The starting design is an 82-residue minibinder that lays its first, third and fourth helices against an unannotated protein from a freshwater metagenome.

Target: MMPDGFTGYPDFLALPEAQGALLSFTGLSIDQFPKGGAAEKFQADYLAEYGEAPTSSFSVYGAAAAQVLLKAIAASDGTRKGVFEAMKGIVVPAEESVVGTELRFDENGDIVSRDITILNVTDNKETFVTKITVK

Starting binder: SDDLRKFVLKALLEMAGASNEKVTEIAESAVESLSEDDDNVAEKALEALTQILESMDNLDDSGENKIFKFALKTRIDSFKDS

Computed backbone of the complex, before any changes:
């Protein structure tokens, strides 16, 4: 099982020695996003714009981090200290979340997730294997 | 001190880590524009996110770049509309 630092990296996925590898990603795969909220709206808006559904969640989690930051900014007085304190406690509810689950940062600045996605590298692509939910 | 810069850097680097090396370079450059002397860090963070979005117009429109660009744009737009 390889670290998630290789997830979504086309040059790695194309290596012959990467074929058959298992990758882990802290988060949900795109087809596992909850329905009924901002995550469903995002996917619908993407489909309307490009004529195809998004196929990967990696980049959406990048935007989820921006979503938490922007909410913290809105909740702060705009000062360095104010934004920093807001980021420690800010929570994006699951319904508002672009990935469909509650968003917050841990102490390292990473998005907290109970879900881990396991992928297999096949034909230079990441193929979903399973989801592991911890706790 | 540096605590806010670390959190903003982590958020921007997480976004860059979901895409290619050029996005990482853009995110790091945007974070370097954040100064310890800024009293309006919220405005600077929004400017950095916008700079990342603008810089993505210069990148290859691969699947991950396209997803990230659209996701980031819609989150910024939603924030501005609120």

Binder helix 1 covers target Phe84 and Met87, helix 3 begins against target Gly78, and helix 4 runs past target Phe42, Tyr46 and Ser59. Every structure and outcome here is a computed prediction, untested by experiment. Each step alters the working design, the best so far; swapped residues are always the binder's, and their partners the target's.

In helix 1, Phe7 rests on Phe84, Met87 and Gly109; in helix 3, Ala42 meets Ile73 and hydrogen-bonds to Gly78 through the backbone, while Leu49 touches Ala66 and Leu70. True or false: p.Phe7Ile, p.Ala42Trp and p.Leu49Ile make a weaker binder? True, predicted binding weakens. Ile7 loses Gly109, Trp42 loses Gly78 and Ile49 loses Ala66, suggesting a poorer fit along both helices.

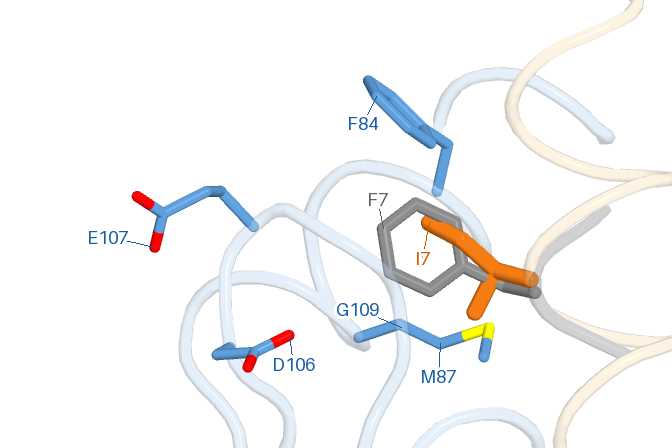
The p.Phe7Ile swap near target Phe84, Met87 and Gly109, with the old side chain gray, the new one orange and target residues blue. Only one of the repeated predictions is pictured each time, with dashes for its possible hydrogen bonds; the description keeps to bonds found in a majority of the models.

In helix 4, Lys66 lies against Tyr46 and Tyr50 and forms a salt bridge with Glu52, while Ala71 touches Phe42. Would you expect p.Lys66Arg and p.Ala71Val to destabilise the complex? No, predicted stability stays about the same, and neither is kept. Arginine preserves the charge and partners. Val71 adds Val60, Ala63 and Val98, perhaps offset by binder Val41 losing its bond to Gly78.

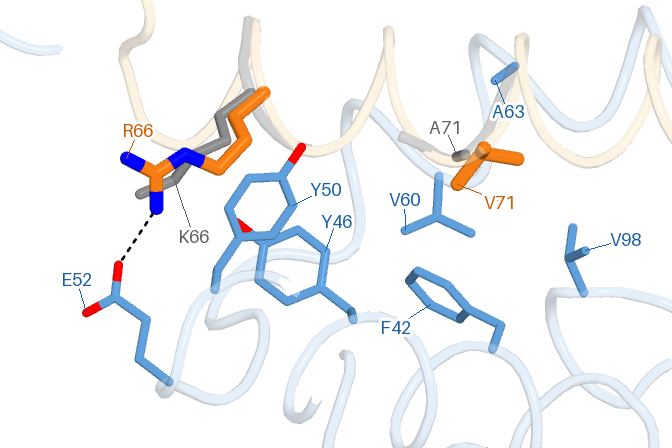
The p.Lys66Arg and p.Ala71Val swaps with target Phe42, Tyr46, Glu52 and Val60.

Leu4 in helix 1 touches Arg80, Val83 and Phe84, and Lys10 engages Asn108, Gly109 and Asp110. Do p.Leu4Gln and p.Lys10Arg, with p.Leu49Arg beside Leu70 and p.Ala71Ile beside Phe42, impair binding? Yes, predicted binding suffers severely, and the model finds no dependable arrangement. Putting polar or charged groups where leucines met hydrophobic surface is a plausible cause.

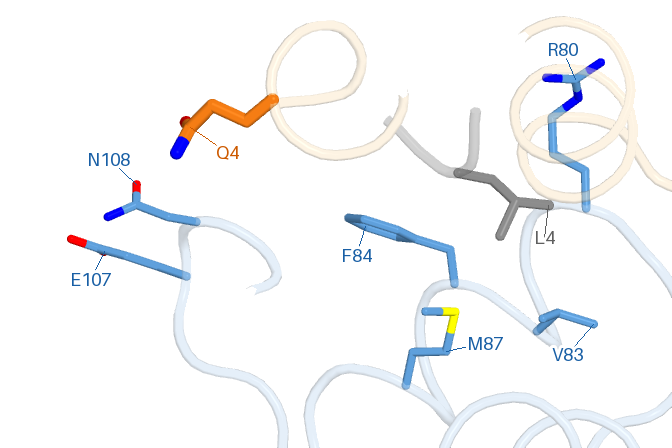
The p.Leu4Gln swap, overlaid on the earlier pose, with target Arg80, Val83 and Phe84.

Helix 4 also sets Ile67 against Tyr46, Pro54, Ser56 and Ser59, and Phe79 against Leu70 and Ala74. Do p.Ile67Phe and p.Phe79Trp, with p.Ala42Leu beside Gly78 and p.Lys66Val beside Glu52, leave binding increased, decreased or unchanged? Sharply decreased in the prediction, with no reliable placement. The larger side chains may crowd the interface, and valine cannot form a salt bridge.

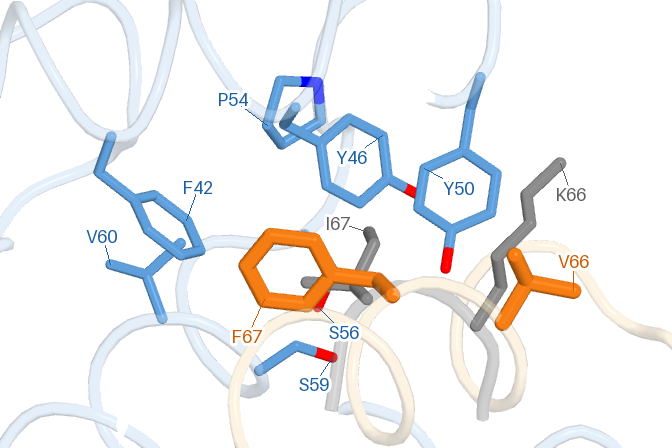
The p.Ile67Phe and p.Lys66Val swaps with target Tyr46, Tyr50 and Pro54.

Gly17, in the loop after helix 1, has no lasting partner; Phe68 in helix 4 lies on Ser59 and Gly62, and Ala71 on Phe42. Do p.Gly17Ser, p.Phe68Ala and p.Ala71Gly tighten or loosen the modelled complex? They tighten it, and all enter the working design. Ser17 touches Phe58 and hydrogen-bonds to Ser59, Ala68 and Gly71 only graze the target, and binder Phe7 gains Phe105 and Asn108. The added bond and reduced bulk may let the binder settle better, though their contributions cannot be separated.

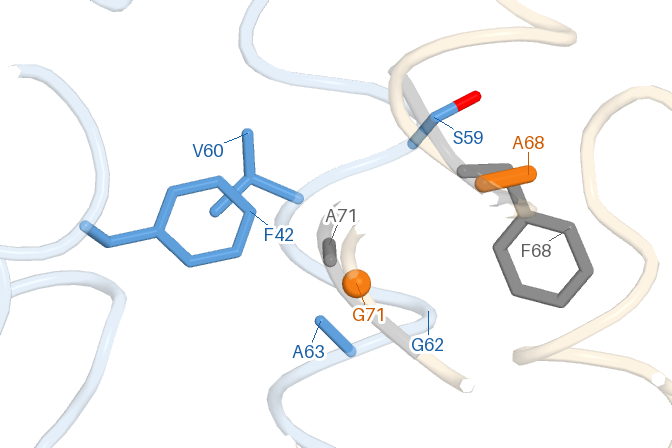
The p.Phe68Ala and p.Ala71Gly swaps with target Phe42, Ser59 and Ala63.

Leu4 now touches Arg80 and Phe84, Arg5 sits near the like-charged Arg80, loop residue Asn20 has no regular partner, and Ala45 in helix 3 skims Ile73. Would the binder bind better or worse after p.Leu4Gly, p.Arg5Gln, p.Asn20His and p.Ala45Gly? Much worse, the model predicts. Gly4, Gln5 and His20 hold nothing, Gly45 still skims Ile73, and binder Ala42 loses its Gly78 bond. Lost packing and helix-loosening glycines probably outweigh any relief from charge repulsion.

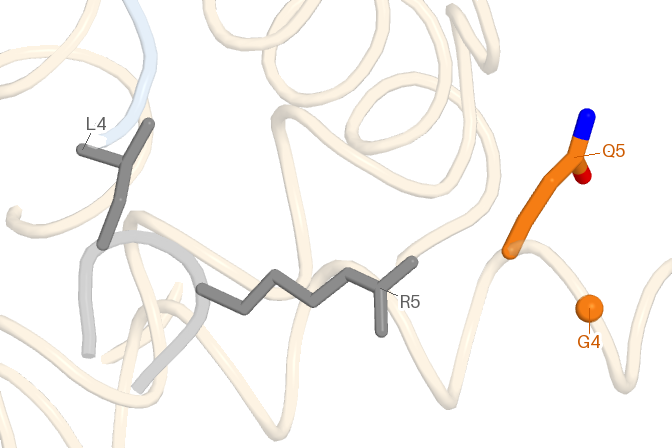
The p.Leu4Gly and p.Arg5Gln swaps, with the old binder overlaid on the new pose and no target residue near enough to draw.

Val41 in helix 3 bonds to Gly78 and touches Thr79, Arg80 and Val83; Phe70 in helix 4 spans Phe42, Asp45, Tyr46, Glu49 and Tyr50. True or false: p.Val41Tyr and p.Phe70Tyr, with p.Phe7Gln beside Met87 and p.Phe79Met beside Leu70, weaken binding? True, predicted binding drops steeply and no trustworthy pose emerges. Glutamine probably replaces Phe7's broad hydrophobic face poorly, but any of these swaps could contribute.

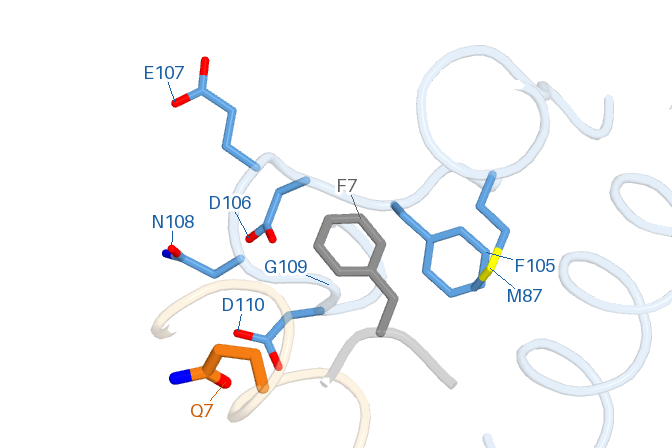
The p.Phe7Gln swap, overlaid on the earlier pose, with target Met87, Phe105 and Asn108.

Asp3 in helix 1 touches Phe84, as does Phe7; Ala42 adjoins Gly78, and Phe79 covers Leu70, Ile73 and Ala74. Would you expect p.Asp3Glu, p.Phe7His, p.Ala42Ile and p.Phe79Leu to destabilise the complex? Yes, it is predicted to be greatly destabilised, leaving the binder's position uncertain. Histidine is smaller and more polar than phenylalanine, and isoleucine may be too bulky where the backbones meet.

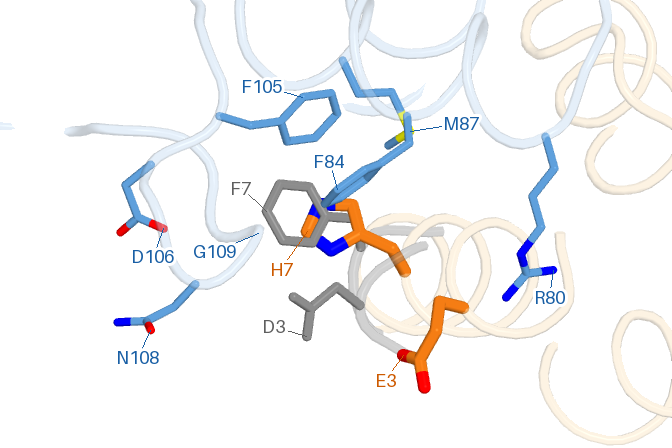
The p.Phe7His and p.Asp3Glu swaps, overlaid on the earlier pose, with target Phe84, Met87 and Phe105.

Ala11 in helix 1 faces Leu69 and Phe105, and Arg75 in helix 4 lies along Ala63, Ala66 and Val98. Do p.Ala11Met and p.Arg75Val impair binding? Yes, predicted binding falls. Met11 touches Ala65 instead, and Val75 trades Val98 for Gln67. Binder Phe7 loses Phe84 and Lys10 its bond to Asn108, so the longer methionine may be displacing helix 1.

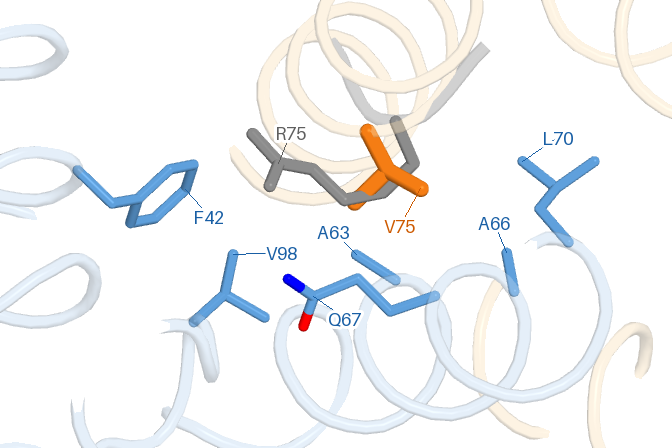
The p.Arg75Val swap with target Ala63, Ala66, Gln67 and Val98.

Leu4 leans on Arg80 and Phe84, while Leu34 in helix 2 bonds to Arg80 through its backbone. Is binding increased, decreased or unchanged by p.Leu4Val and p.Leu34Asn? Decreased, in the prediction. Val4 keeps both partners, but Asn34 lets go, binder Phe7 loses Phe105 and Asn108, and binder Val8 loses Met87. Helix 1 seems to sit less snugly.

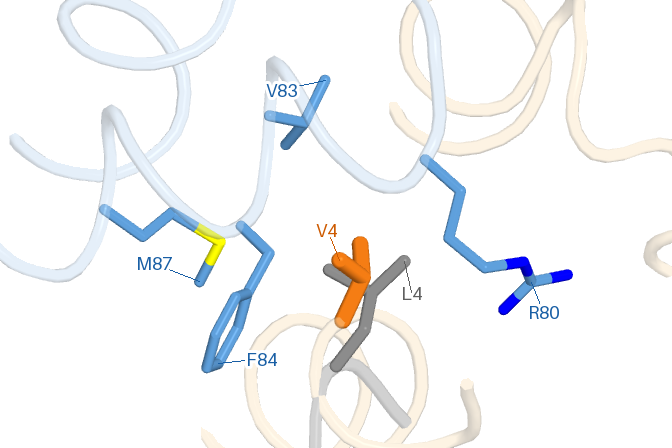
The p.Leu4Val swap with target Arg80, Val83 and Phe84.

Asp3 touches Phe84, Phe7 reaches from there to Gly109, Ala68 brushes Ser59, and Arg75 extends to Val98. Do p.Asp3Ser, p.Phe7Ser, p.Ala68Leu and p.Arg75Lys tighten or loosen the modelled complex? They loosen it. Ser3 detaches, Ser7 only grazes Gly109, and binder Lys10 loses its Asn108 bond. Leu68 finds Gly62 and Lys75 shifts to Gln67, probably too little to replace the aromatic ring.

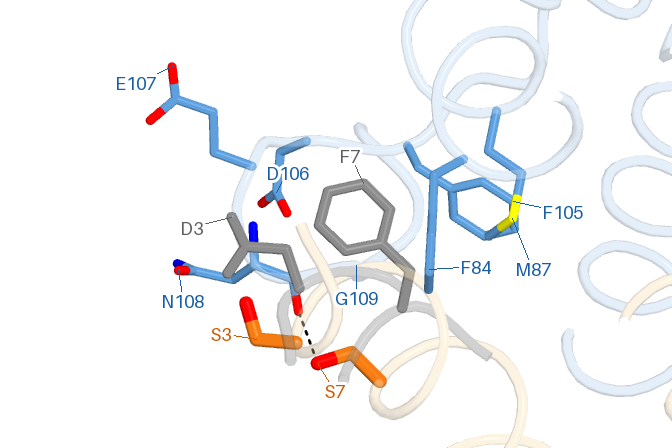
The p.Phe7Ser and p.Asp3Ser swaps with target Phe84, Met87 and Gly109.

Met15 in helix 1 touches Ala66, and Lys66 still meets Tyr46, Tyr50 and Glu52. Would binding be better or worse after p.Met15Ile and p.Lys66Arg? Better, the model predicts, and both are carried forward. Ile15 covers Ala65 as well as Ala66, while Arg66 keeps lysine's partners. The branched isoleucine may suit this alanine surface, although it is never tested alone.

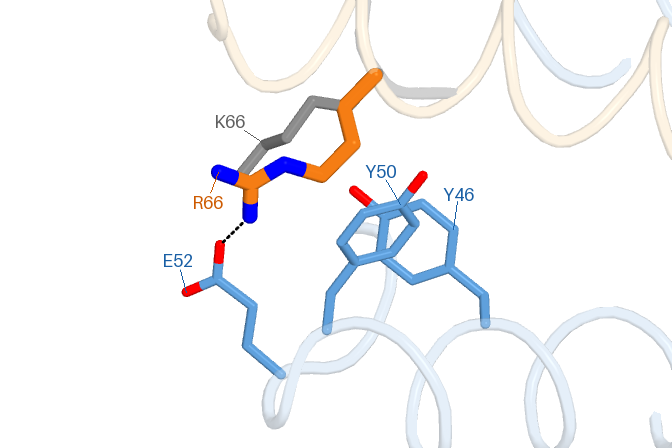
The p.Lys66Arg swap with target Tyr46, Tyr50 and Glu52.

Val41 sits against Thr79, Arg80 and Val83, and Glu64 in helix 4 hydrogen-bonds to Ser56 and Ser59. True or false: p.Val41Asp and p.Glu64Leu make a weaker binder? True, far weaker by prediction, with no convincing docked arrangement. Leucine's side chain cannot accept hydrogen bonds, and aspartate probably pays to bury its charge, even near Arg80.

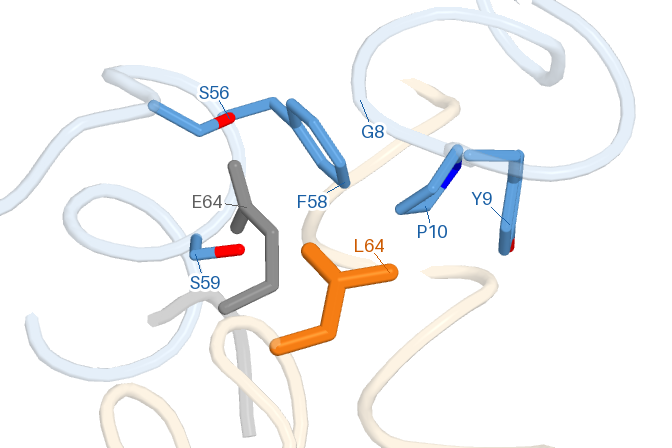
The p.Glu64Leu swap with target Ser56, Phe58 and Ser59.

Ile67 touches Tyr46, Pro54, Ser59 and Val60, Ala68 skims Ser59, and Phe70 stretches from Phe42 to Tyr50. Would you expect p.Ile67Val, p.Ala68Gly and p.Phe70Leu to destabilise the complex? Yes, the model makes it less stable. Val67 trades Pro54 for Phe42, Gly68 stays marginal, and Leu70 of the binder misses Glu49 and Tyr50. The trimmed helix likely covers this aromatic patch less well.

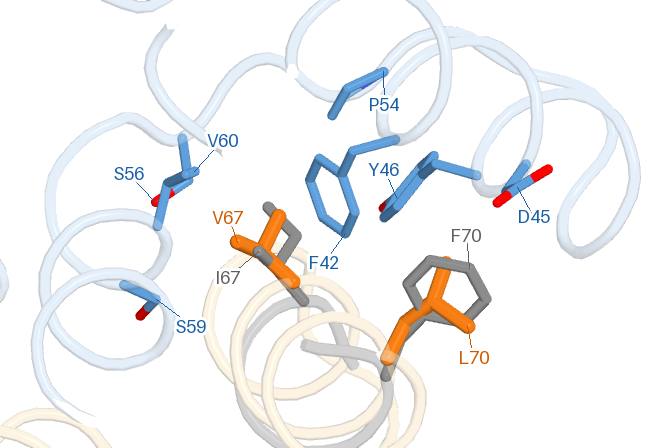
The p.Ile67Val and p.Phe70Leu swaps with target Phe42, Tyr46 and Pro54.

Phe7 meets Phe84, Met87 and the Glu107–Gly109 loop, and Leu12 in helix 1 brushes Leu69. In a binder loop, Asp38 skims Arg80 and Asp39 skims Gly78 and Thr79. Do p.Phe7Leu, p.Leu12Val, p.Asp38Gln and p.Asp39Tyr impair binding? Yes, predicted binding falls heavily. Leu7 retains only Phe84 and Met87, and the other new residues make no lasting contact. Lost reach and less negative charge near Arg80 may both matter.

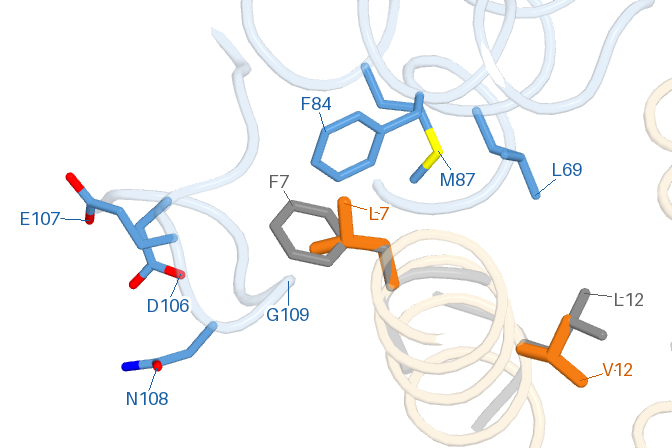
The p.Phe7Leu and p.Leu12Val swaps with target Leu69, Phe84 and Met87.

Ala11 touches Phe105, Asp38 lies just by Arg80, and Arg66 pairs with Glu52. Is binding increased, decreased or unchanged by p.Ala11Ile, p.Asp38Leu and p.Arg66Lys? Greatly decreased, the model says. Ile11 adds Leu69 and the others keep their partners, while binder Asp3 loses Phe84, Val41 loses Val83 and Glu64 loses a bond to Ser59. Crowding at position 11 or the lost acid may contribute, but the contacts hardly explain so large a drop.

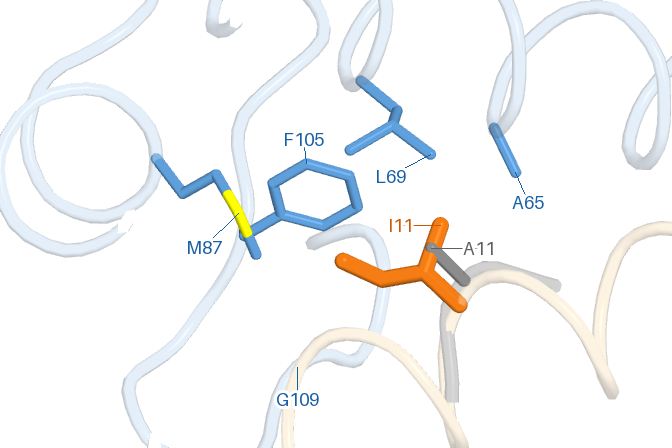
The p.Ala11Ile swap with target Ala65, Leu69 and Phe105.

Lys6 in helix 1, Asp38, Ala45 and Thr74 in helix 4 only brush Asn108, Arg80, Ile73 and Phe42, respectively. Do p.Lys6Arg, p.Asp38Glu, p.Ala45Ile and p.Thr74Arg tighten or loosen the modelled complex? They tighten it, and all join the working design. Arg6 hydrogen-bonds to the Asn108 backbone, Glu38 makes a backbone bond with Arg80, Ile45 covers Leu69 and Ile73, and Arg74 forms salt bridges with Asp45 and Glu49. Larger side chains matched to their surroundings probably fill gaps, though none earns the credit alone.

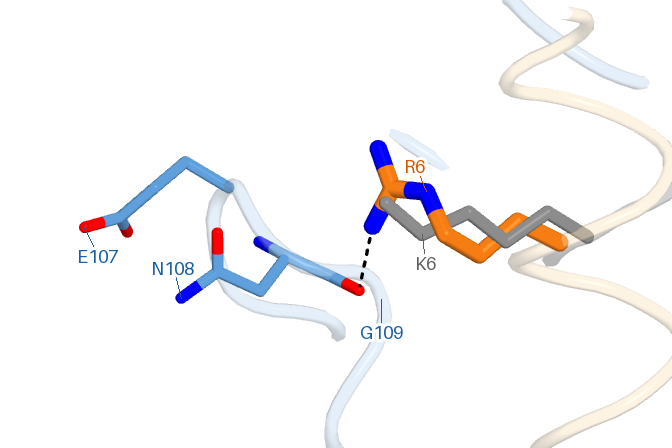
The p.Lys6Arg swap with target Glu107, Asn108 and Gly109.

Glu14 in helix 1 touches Ala65, and Arg66 holds Tyr46, Tyr50 and Glu52. Would binding be better or worse after p.Glu14Met and p.Arg66Lys? Neither; predicted binding is similar, so the working design stands. Met14 adds Tyr61 and Ile111 without evident benefit, and lysine again makes the same contacts as arginine.

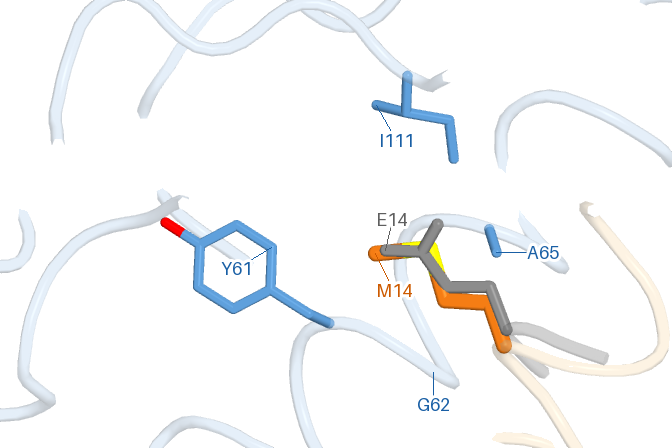
The p.Glu14Met swap with target Tyr61, Ala65 and Ile111.

The best design overall is predicted to bind far better than the start, with a confidently modelled interface. It carries p.Lys6Arg, p.Met15Ile, p.Gly17Ser, p.Asp38Glu, p.Ala45Ile, p.Lys66Arg, p.Phe68Ala, p.Ala71Gly and p.Thr74Arg.

Final binder: SDDLRRFVLKALLEIASASNEKVTEIAESAVESLSEDEDNVAEKILEALTQILESMDNLDDSGENRIAKFGLKRRIDSFKDS

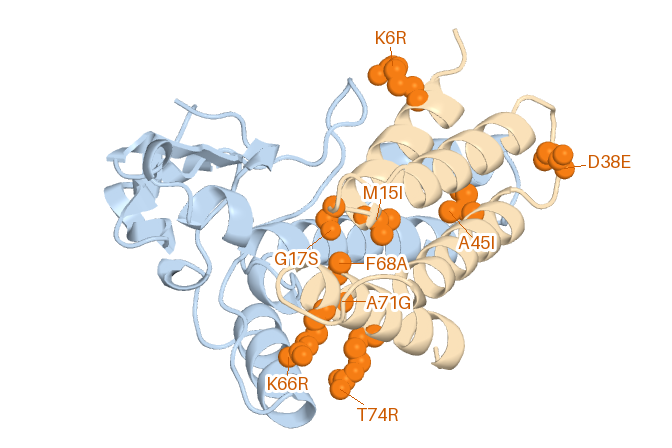
The final complex, with the target pale blue, the binder pale orange and side chains that differ from the start as orange spheres.

What does this target want? Since swaps always come in groups, each preference is an inference. The predictions favor a hydrophobic core on the binder: Phe7 across target Phe84, Met87 and Phe105, with Leu4 alongside; Ile15 on target Ala65 and Ala66; Val41, Ile45, Leu49 and Phe79 along the target surface from Leu69 to Val83; and Ile67 and Phe70 around target Tyr46. They favor small residues at binder positions 11, 42 and 68, and the best design has glycine at 71.

Around that core, they favor matched polar partners: binder Ser17 and Glu64 for target Ser59, Arg6 and Lys10 for the target's Asn108 loop, an acid at binder position 38 near target Arg80, a positive charge at 66 for target Glu52, and Arg74 for target Asp45 and Glu49. They disfavor replacing binder Phe7, putting charge into hydrophobic sites, and adding bulk where the backbones meet at target Gly78.